The target was a bacterial plasmid stabilization protein, possibly a single domain of it, and the binder was a nanobody of 120 residues.

Target sequence: MLYKIVLTRVAEKEYGYLFKHNRPIFERVKKALHSIALDPYQGKPLKLKLKGKWSYRVGMYRIIYSIDNNILTVFILDIGHRREVYR

Starting nanobody: QVQLQESGGGLVQAGGSLRLSCAASGSGIRIFAAGWYRQAPGKQRELVAHSLSPRLIFYADSVKGRFTISRDNAKNTVYLQMNSLKPEDTAVYYCNADIFPSRRSAAEYWGQGTQVTVSS

Computed backbone of the complex, before any changes:
């Protein structure tokens, strides 16, 4: 099942930063977005205050997202360095 | 099978304009992301413009303000409008796209390239 990927403004800001300043990581994140589109349930479900959201690891970075099966869409909520995302 | 075909290249004088097109063929396909790259003789291929979505668009510094990437998802076609062309823009221009549906990693496709030559 193929999901549409939609970046929030927060995720777009970080994605744009990676494109401009860290092309190796940008390319890995792009590949991860494709993998998430193919199967968003391969990530880890988050709990407690983040219940209903998911996390996908890309080296020292994490992609935080939610899944809406009614419209077959994954909303990319944040892309950030592990230390910063969980602060 | 998916194929990308560029068109619109050619010879143009400095200061001129060209519009490149990249048509994706295939049944039931959807462009996920698309970009334009270029390669001049003796140089590495470089990214010129990248579109992940209609509003998430990036340009190389060397072309900002002069080049505009756009796409028509109904026609599965990506465009590069090139204005104020300079001799240093001379290169073979390649279309690159991630296209659904595909089970292959990244599902990345490349066109054959179109020559752009800018004379002084």
């Amino acid at each position: 099942m193929l999901y549409k990927i939609v970046l929030t403004r927060v995720a777009e800001k970080e994605y744009g930063y990676l494109f401009k300043h860290n092309r190796p990581i940008f390319e890995r994140v792009k590949k991860a977005l494709h993998s998430i589109a193919l199967d968003p349930y391969q990530g880890k479900p988050l709990k407690l205050k983040l219940k209903g959201k998911w996390s996908y690891r890309v080296g020292m970075y994490r992609i935080i997202y939610s899944i809406d099966n009614n419209i077959l869409t994954v909303f990319i909520l944040d892309i950030g360095h592990r230390r910063e995302v969980y602060r | 099978q998916v194929q990308l075909q560029e068109s619109g290249g050619g010879l143009v004088q400095a200061g001129g304009s060209l519009r490149l097109s990249c048509a994706a063929s295939g049944s039931g396909i959807r462009i996920f992301a698309a970009g334009w790259y270029r390669q001049a003789p003796g140089k590495q291929r470089e990214l010129v413009a990248h579109s992940l979505s209609p509003r998430l668009i990036f340009y190389a510094d060397s072309v900002k303000g002069r080049f505009t990437i756009s796409r028509d998802n109904a026609k599965n076609t990506v465009y590069l409008q090139m204005n104020s062309l300079k001799p240093e823009d001379t290169a073979v221009y390649y279309c690159n796209a991630d296209i659904f549906p595909s089970r292959r990693s990244a599902a990345e496709y490349w066109g054959q390239g179109t020559q752009v030559t800018v004379s002084s």

The site was a mostly helical face of the target, with hydrophobic residues such as Ile5, Leu7, Tyr15, Phe19 and Leu33 lying among charged and polar ones such as Glu12, Lys30 and His34. Numbering runs sequentially along each chain, without an antibody scheme.

Every structure and outcome here was computed, and none was measured in an assay. Each round made one or more edits to the best nanobody so far, the baseline, and compared the variant with it.

## Round 1: F32H and A107K

The predicted binding call for F32H with A107K was essentially no change. In CDR1, Phe32 had rested against the target's Ile5 and Leu33, whereas histidine only grazed Ile5. In CDR3, lysine gave up alanine's faint contact with target His34.

New contacts elsewhere may have compensated, including a backbone hydrogen bond from the nanobody's Leu47 to target Arg23. Neither edit was kept.

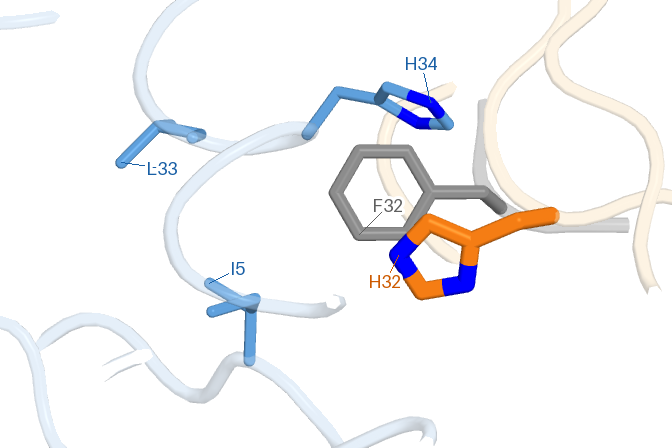
F32H beside target Ile5, Leu33 and His34, with the old side chain in gray, the new one in orange and target residues in blue. Only one of the repeated predictions is pictured each time, with dashes for its possible hydrogen bonds; the description keeps to bonds found in a majority of the models.

## Round 2: F58S

In silico, F58S lowered affinity for the target. Phe58, in CDR2, had covered the target's Gly16 and Phe19, and with serine the complex could not be modelled reliably. Glycine leaves room on a helix for a bulky neighbor, and small, polar serine probably could not fill it. The baseline stood.

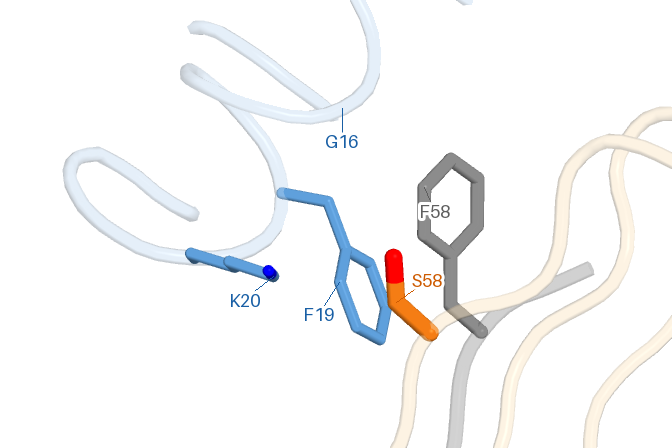
F58S near target Gly16, Phe19 and Lys20.

## Round 3: L52Y and F58T

With L52Y and F58T in place, the nanobody was predicted to bind much more loosely. Leu52, also in CDR2, had nestled against target Leu7 and Tyr15, while Phe58 covered Gly16 and Phe19. The variant had no dependable binding arrangement, so its contacts could not be read. Tyrosine may have been too bulky and threonine too small and polar, but their effects could not be separated. Both were dropped.

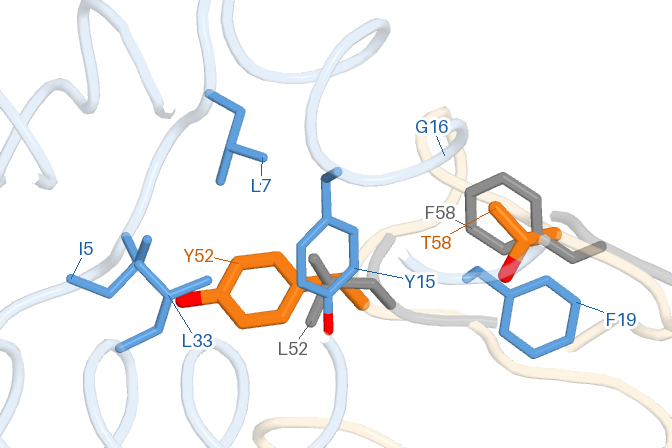
L52Y and F58T with target Ile5, Leu7, Tyr15, Gly16, Phe19 and Leu33.

## Round 4: F58V, R104S and A106L

The variant carrying F58V, R104S and A106L showed about the same predicted binding. The nanobody shifted on the target, and Val58 met Phe19 and Lys20 instead of Gly16 and Phe19. In CDR3, position 104 traded a faint contact with target His34 for one with Leu2, while Leu106 pressed on His34 more fully than alanine had.

The nanobody's Glu108 gained a salt bridge to target Lys30, but its Phe100 left His34. The gains and losses apparently balanced, and the baseline stayed.

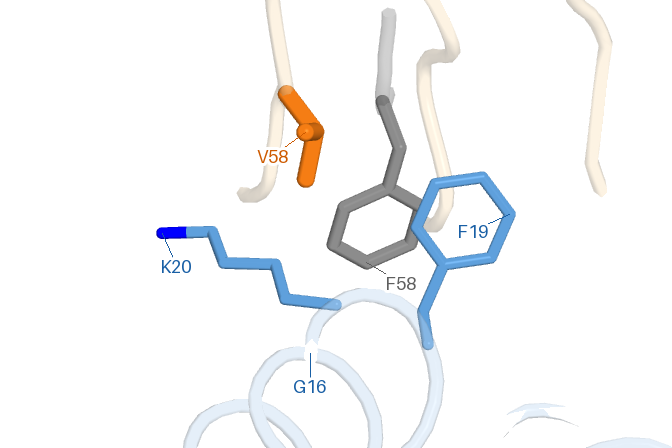
F58V beside target Gly16, Phe19 and Lys20.

## Round 5: L52V and S53E

For L52V with S53E, the predicted binding call was a loss. The variant's placement was too uncertain to assign contacts. Valine may have been too short to reach target Leu7 and Tyr15 as leucine had. Ser53 had also sat just within reach of target Glu12, so a glutamate there risked repulsion. Neither edit was carried forward.

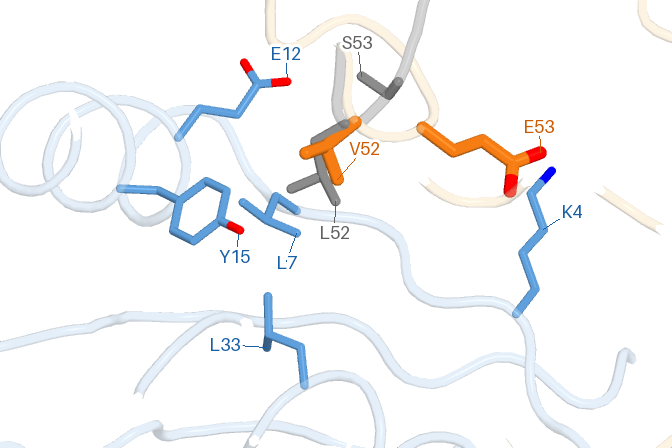
L52V and S53E, laid onto the earlier design's pose, with target Lys4, Leu7, Glu12, Tyr15 and Leu33.

## Round 6: L52S

L52S was expected to lower affinity for the target. Again no reliable complex emerged, this time from an edit at position 52 alone. Serine offers little hydrophobic surface, which suggested that leucine's fit against target Leu7 and Tyr15 helped seat the nanobody. Leucine stayed.

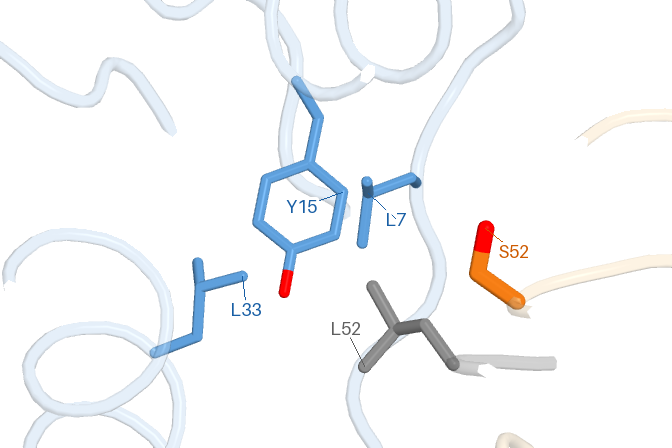
L52S near target Leu7, Tyr15 and Leu33.

## Round 7: D98Y

Once D98Y was made, the nanobody was predicted to bind much more tightly. Asp98, in CDR3, had only brushed target Lys30, whereas tyrosine lay against Lys30, Lys31 and His34. An acid might seem the natural partner for lysines, but their long hydrocarbon stems also make a good surface for an aromatic ring.

The interface grew elsewhere too. The nanobody's Ala33 reached target Lys30, its Tyr37 reached Glu27, and its Leu47 backbone hydrogen bonded to Arg23. This variant became the baseline.

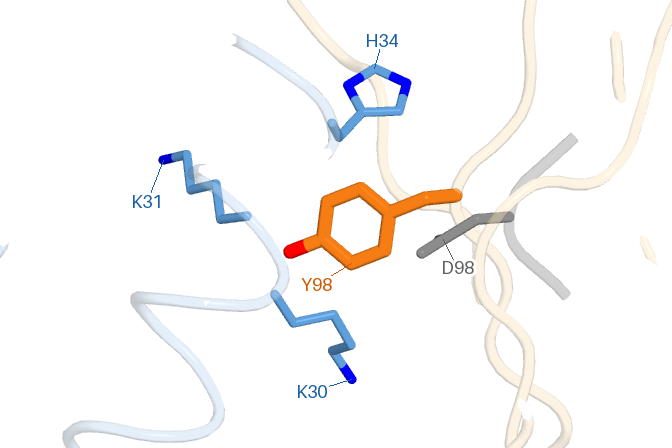
D98Y beside target Lys30, Lys31 and His34.

## Round 8: I57L, F58L and A107G

The variant with I57L, F58L and A107G showed improved binding in the model. Leu58 retained phenylalanine's contacts with target Tyr15, Gly16 and Phe19, so an aromatic ring seemed unnecessary there. Position 57 made no lasting contact before or after, and position 107 still only skimmed target His34.

The nanobody's Leu56 gained packing against target Tyr15, hinting that CDR2 had settled more snugly, though no single edit could take the credit. All three entered the baseline.

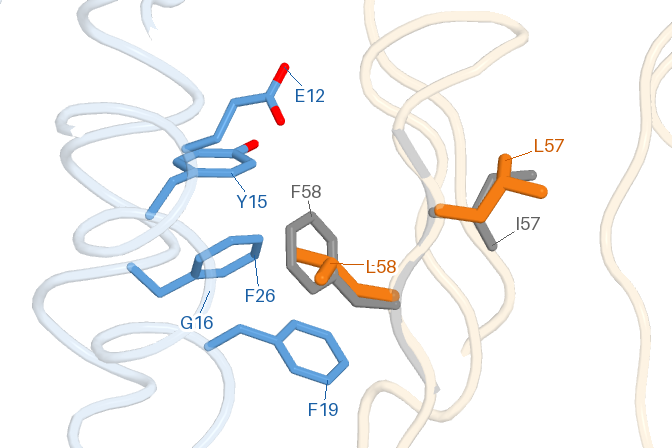
F58L and I57L with target Glu12, Tyr15, Gly16, Phe19 and Phe26.

## Round 9: H50M, N96W and Y98D

The computed binding call for H50M, N96W and Y98D was a large loss. His50, in CDR2, had hydrogen bonded to target Tyr15 and packed against Tyr15, Phe19, Phe26 and Lys30. Methionine held only Phe19. Trp96, like the asparagine before it, hardly reached target Lys30, and Asp98 touched Lys30 and hydrogen bonded to His34 but no longer covered Lys31.

The nanobody shifted, and its Tyr37 lost hydrogen bonds to target Glu27 and Lys30. Removing two well-connected rings together was a plausible cause. All three edits were discarded.

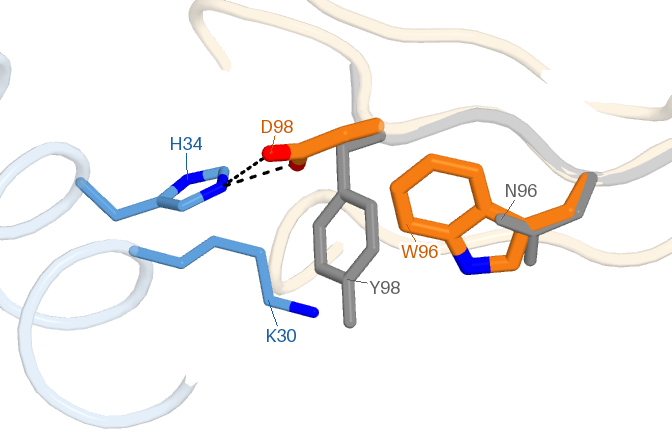
Y98D and N96W near target Lys30 and His34, with the old binder laid onto the new pose.

## Round 10: F32I

In silico, F32I weakened binding to the target. In this baseline, Phe32 spanned target Ile5, Leu33 and His34, while isoleucine reached only Leu2. The nanobody's Ile99 and Phe100 also lost their hold on His34. Hydrophobicity alone seemed insufficient, perhaps because a branched side chain could not stand in for a flat ring. Phe32 was retained.

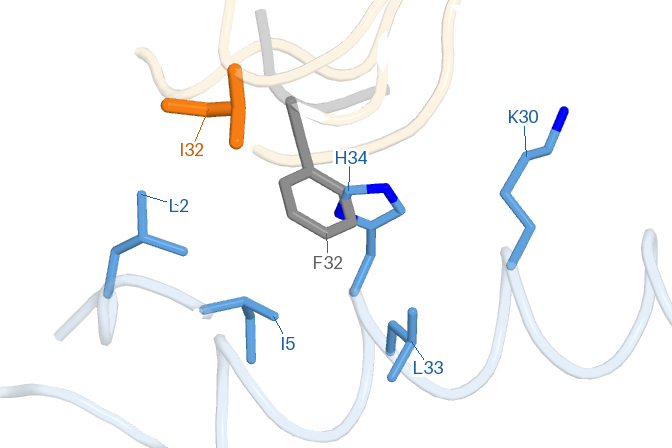
F32I with target Leu2, Ile5, Lys30, Leu33 and His34.

## Round 11: H50I

With H50I, the nanobody was expected to bind far more loosely. Isoleucine still met target Phe19, Phe26 and Lys30, but lost both the packing and the hydrogen bond with Tyr15. The nanobody's Leu47 also came away from target Arg23 and Phe26. This single edit suggested that histidine's value lay in combining a polar bond with broad packing. The baseline was unchanged.

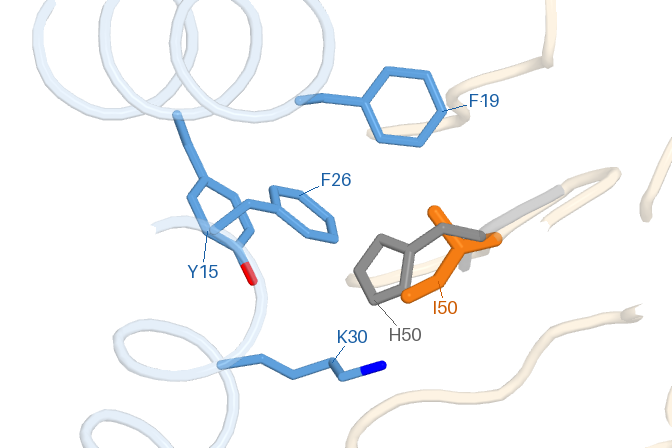
H50I among target Tyr15, Phe19, Phe26 and Lys30.

## Round 12: L56D

The L56D variant showed reduced predicted binding. Leu56 had leaned on target Glu12 and Tyr15. Aspartate gave up that packing and put a negative charge close to Glu12, and both changes probably hurt. The edit was not kept.

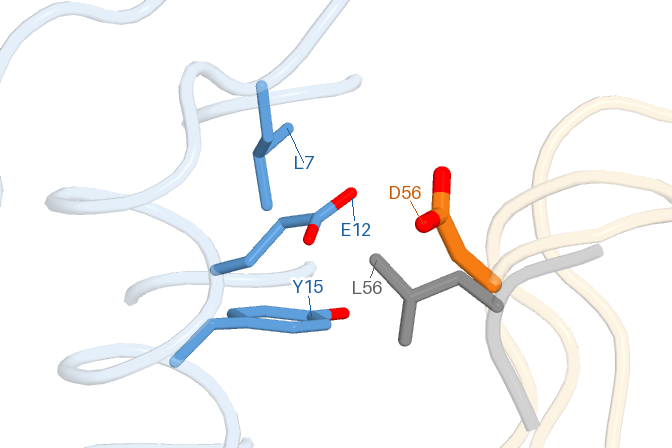
L56D near target Leu7, Glu12 and Tyr15.

## Round 13: F32Y and Y59F

For F32Y with Y59F, the modelled binding call was a large loss. Tyr32 kept target Ile5 but lost Leu33 and His34, while position 59, in CDR2, remained at the fringe of Phe19. The nanobody's Asn96 gained a hydrogen bond to target Lys30, but its Ile99 lost one to His34.

The contacts pointed toward the added hydroxyl at position 32 fitting poorly, although Y59F could have contributed. Both edits were set aside.

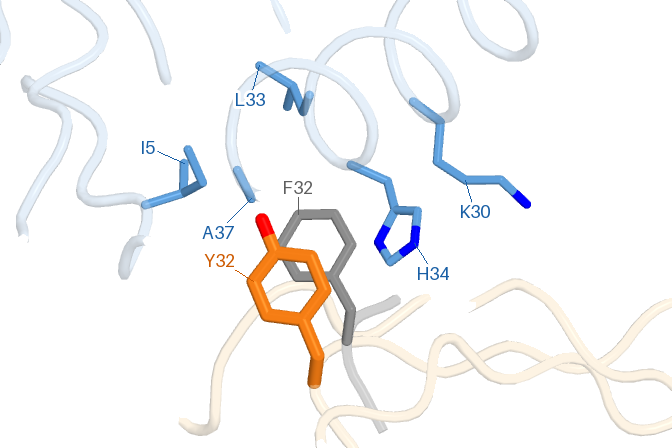
F32Y with target Ile5, Lys30, Leu33, His34 and Ala37.

## Round 14: H50Q and L52F

H50Q and L52F together were predicted to lower affinity sharply. Gln50 preserved the hydrogen bond and packing with target Tyr15 but let go of Phe19, Phe26 and Lys30. Phe52 added target Ile5 to leucine's contacts with Leu7, Tyr15 and Leu33, while the nanobody's Leu56 slipped off Glu12.

Keeping the hydrogen bond did not rescue this pair. Lost packing at position 50, crowding at 52, or both could have been responsible, and the baseline stood.

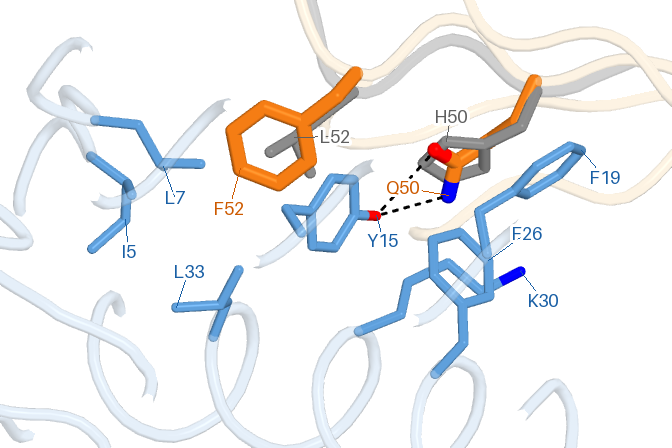
H50Q and L52F with target Ile5, Leu7, Tyr15, Phe19, Phe26, Lys30 and Leu33.

## Round 15: L56F, I99Y and G107Y

Once L56F, I99Y and G107Y were introduced, the modelled nanobody bound much more loosely. Phe56 met the same target residues as leucine, Glu12 and Tyr15, and Tyr107 stayed at the edge of His34. Tyr99 lost the backbone hydrogen bond that isoleucine had made to His34, and the nanobody's His50 lost target Phe19.

The larger rings found no new partners and may have disturbed the loops' fit. None was carried forward.

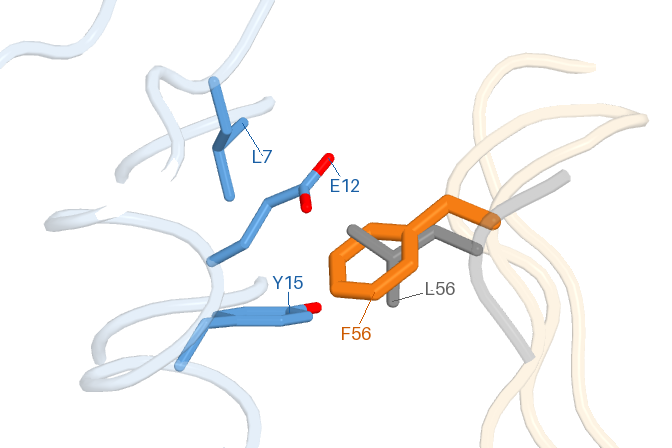
L56F beside target Leu7, Glu12 and Tyr15.

## Round 16: Y59W, I99T and F100T

The variant with Y59W, I99T and F100T showed weaker computed binding. Trp59 remained marginal to target Phe19, and Thr99 preserved the backbone hydrogen bond to His34. The clearest change was at position 100, where phenylalanine had bridged target Leu2, His34, Ala37 and Leu38 and threonine reached only Leu2. That lost coverage was the likeliest cause, though it was not tested alone. The baseline stayed.

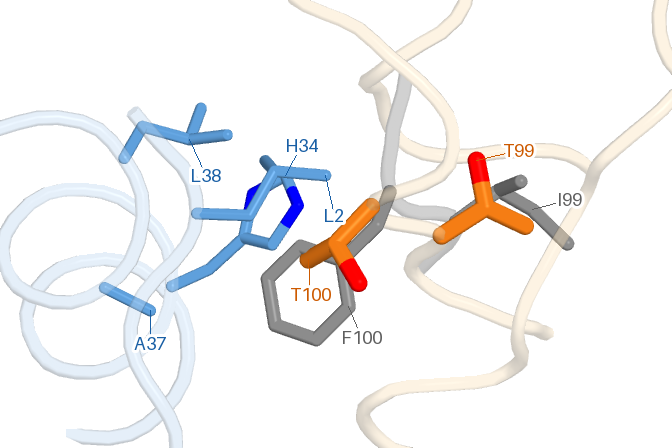
F100T and I99T with target Leu2, His34, Ala37 and Leu38.

## Round 17: P54V and S102N

The predicted binding call for P54V with S102N was a gain. Neither position 54 in CDR2 nor position 102 in CDR3 made a persistent contact before or after, and the nanobody's Leu52 actually lost target Leu33. The contacts did not explain the improvement, though a change in loop shape was possible. Both edits were kept.

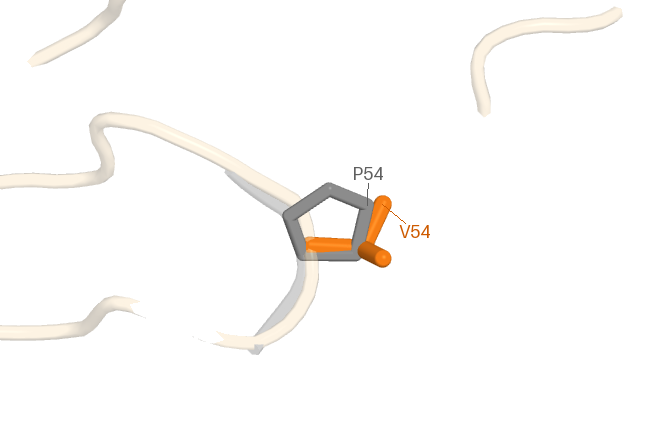
P54V, with no target residue close enough to be drawn.

## What the predictions favor

The best design was the round 17 variant, carrying P54V, I57L, F58L, D98Y, S102N and A107G. It was predicted to bind far better than the starting nanobody, with a confidently modelled interface.

Final nanobody: QVQLQESGGGLVQAGGSLRLSCAASGSGIRIFAAGWYRQAPGKQRELVAHSLSVRLLLYADSVKGRFTISRDNAKNTVYLQMNSLKPEDTAVYYCNAYIFPNRRSAGEYWGQGTQVTVSS

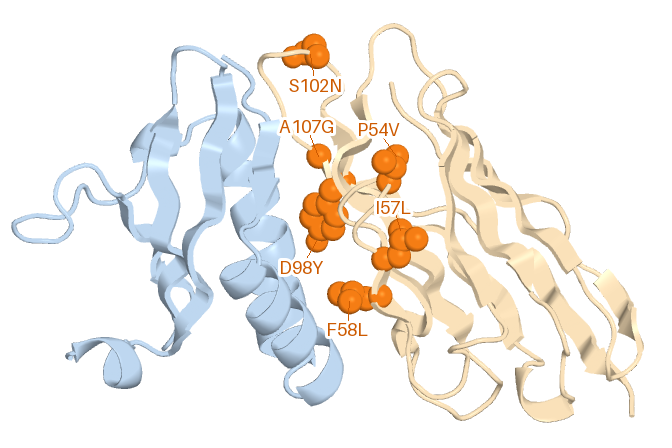
The whole final complex, with the target in pale blue, the nanobody in pale orange and side chains that differ from the start as orange spheres.

In CDR2, the predictions favor histidine at position 50, which both hydrogen bonds to target Tyr15 and packs against Phe19, Phe26 and Lys30. They favor leucines at 52, 56 and 58 to cover the surface around target Leu7, Tyr15, Gly16 and Phe19, with the nanobody's Arg55 forming a salt bridge to Glu12.

Around target His34, they favor aromatic rings: the nanobody's Tyr98 across Lys30 and Lys31, its Phe100 over Ala37 and Leu38, and its Phe32 against Ile5 and Leu33. Hydrogen bonds complete the modelled interface, from the nanobody's Tyr37 to target Glu27 and Lys30, and from the backbones of its Leu47 and Ile99 to Arg23 and His34, respectively.

The predictions argue against small polar residues at nanobody positions 52 and 58, and probably 100, as well as acids near target Glu12 and replacements for His50 that do only part of its job. Extra bulk was no general remedy. The clearest predicted gain from a single edit came from placing a ring where the old side chain had only just reached the target.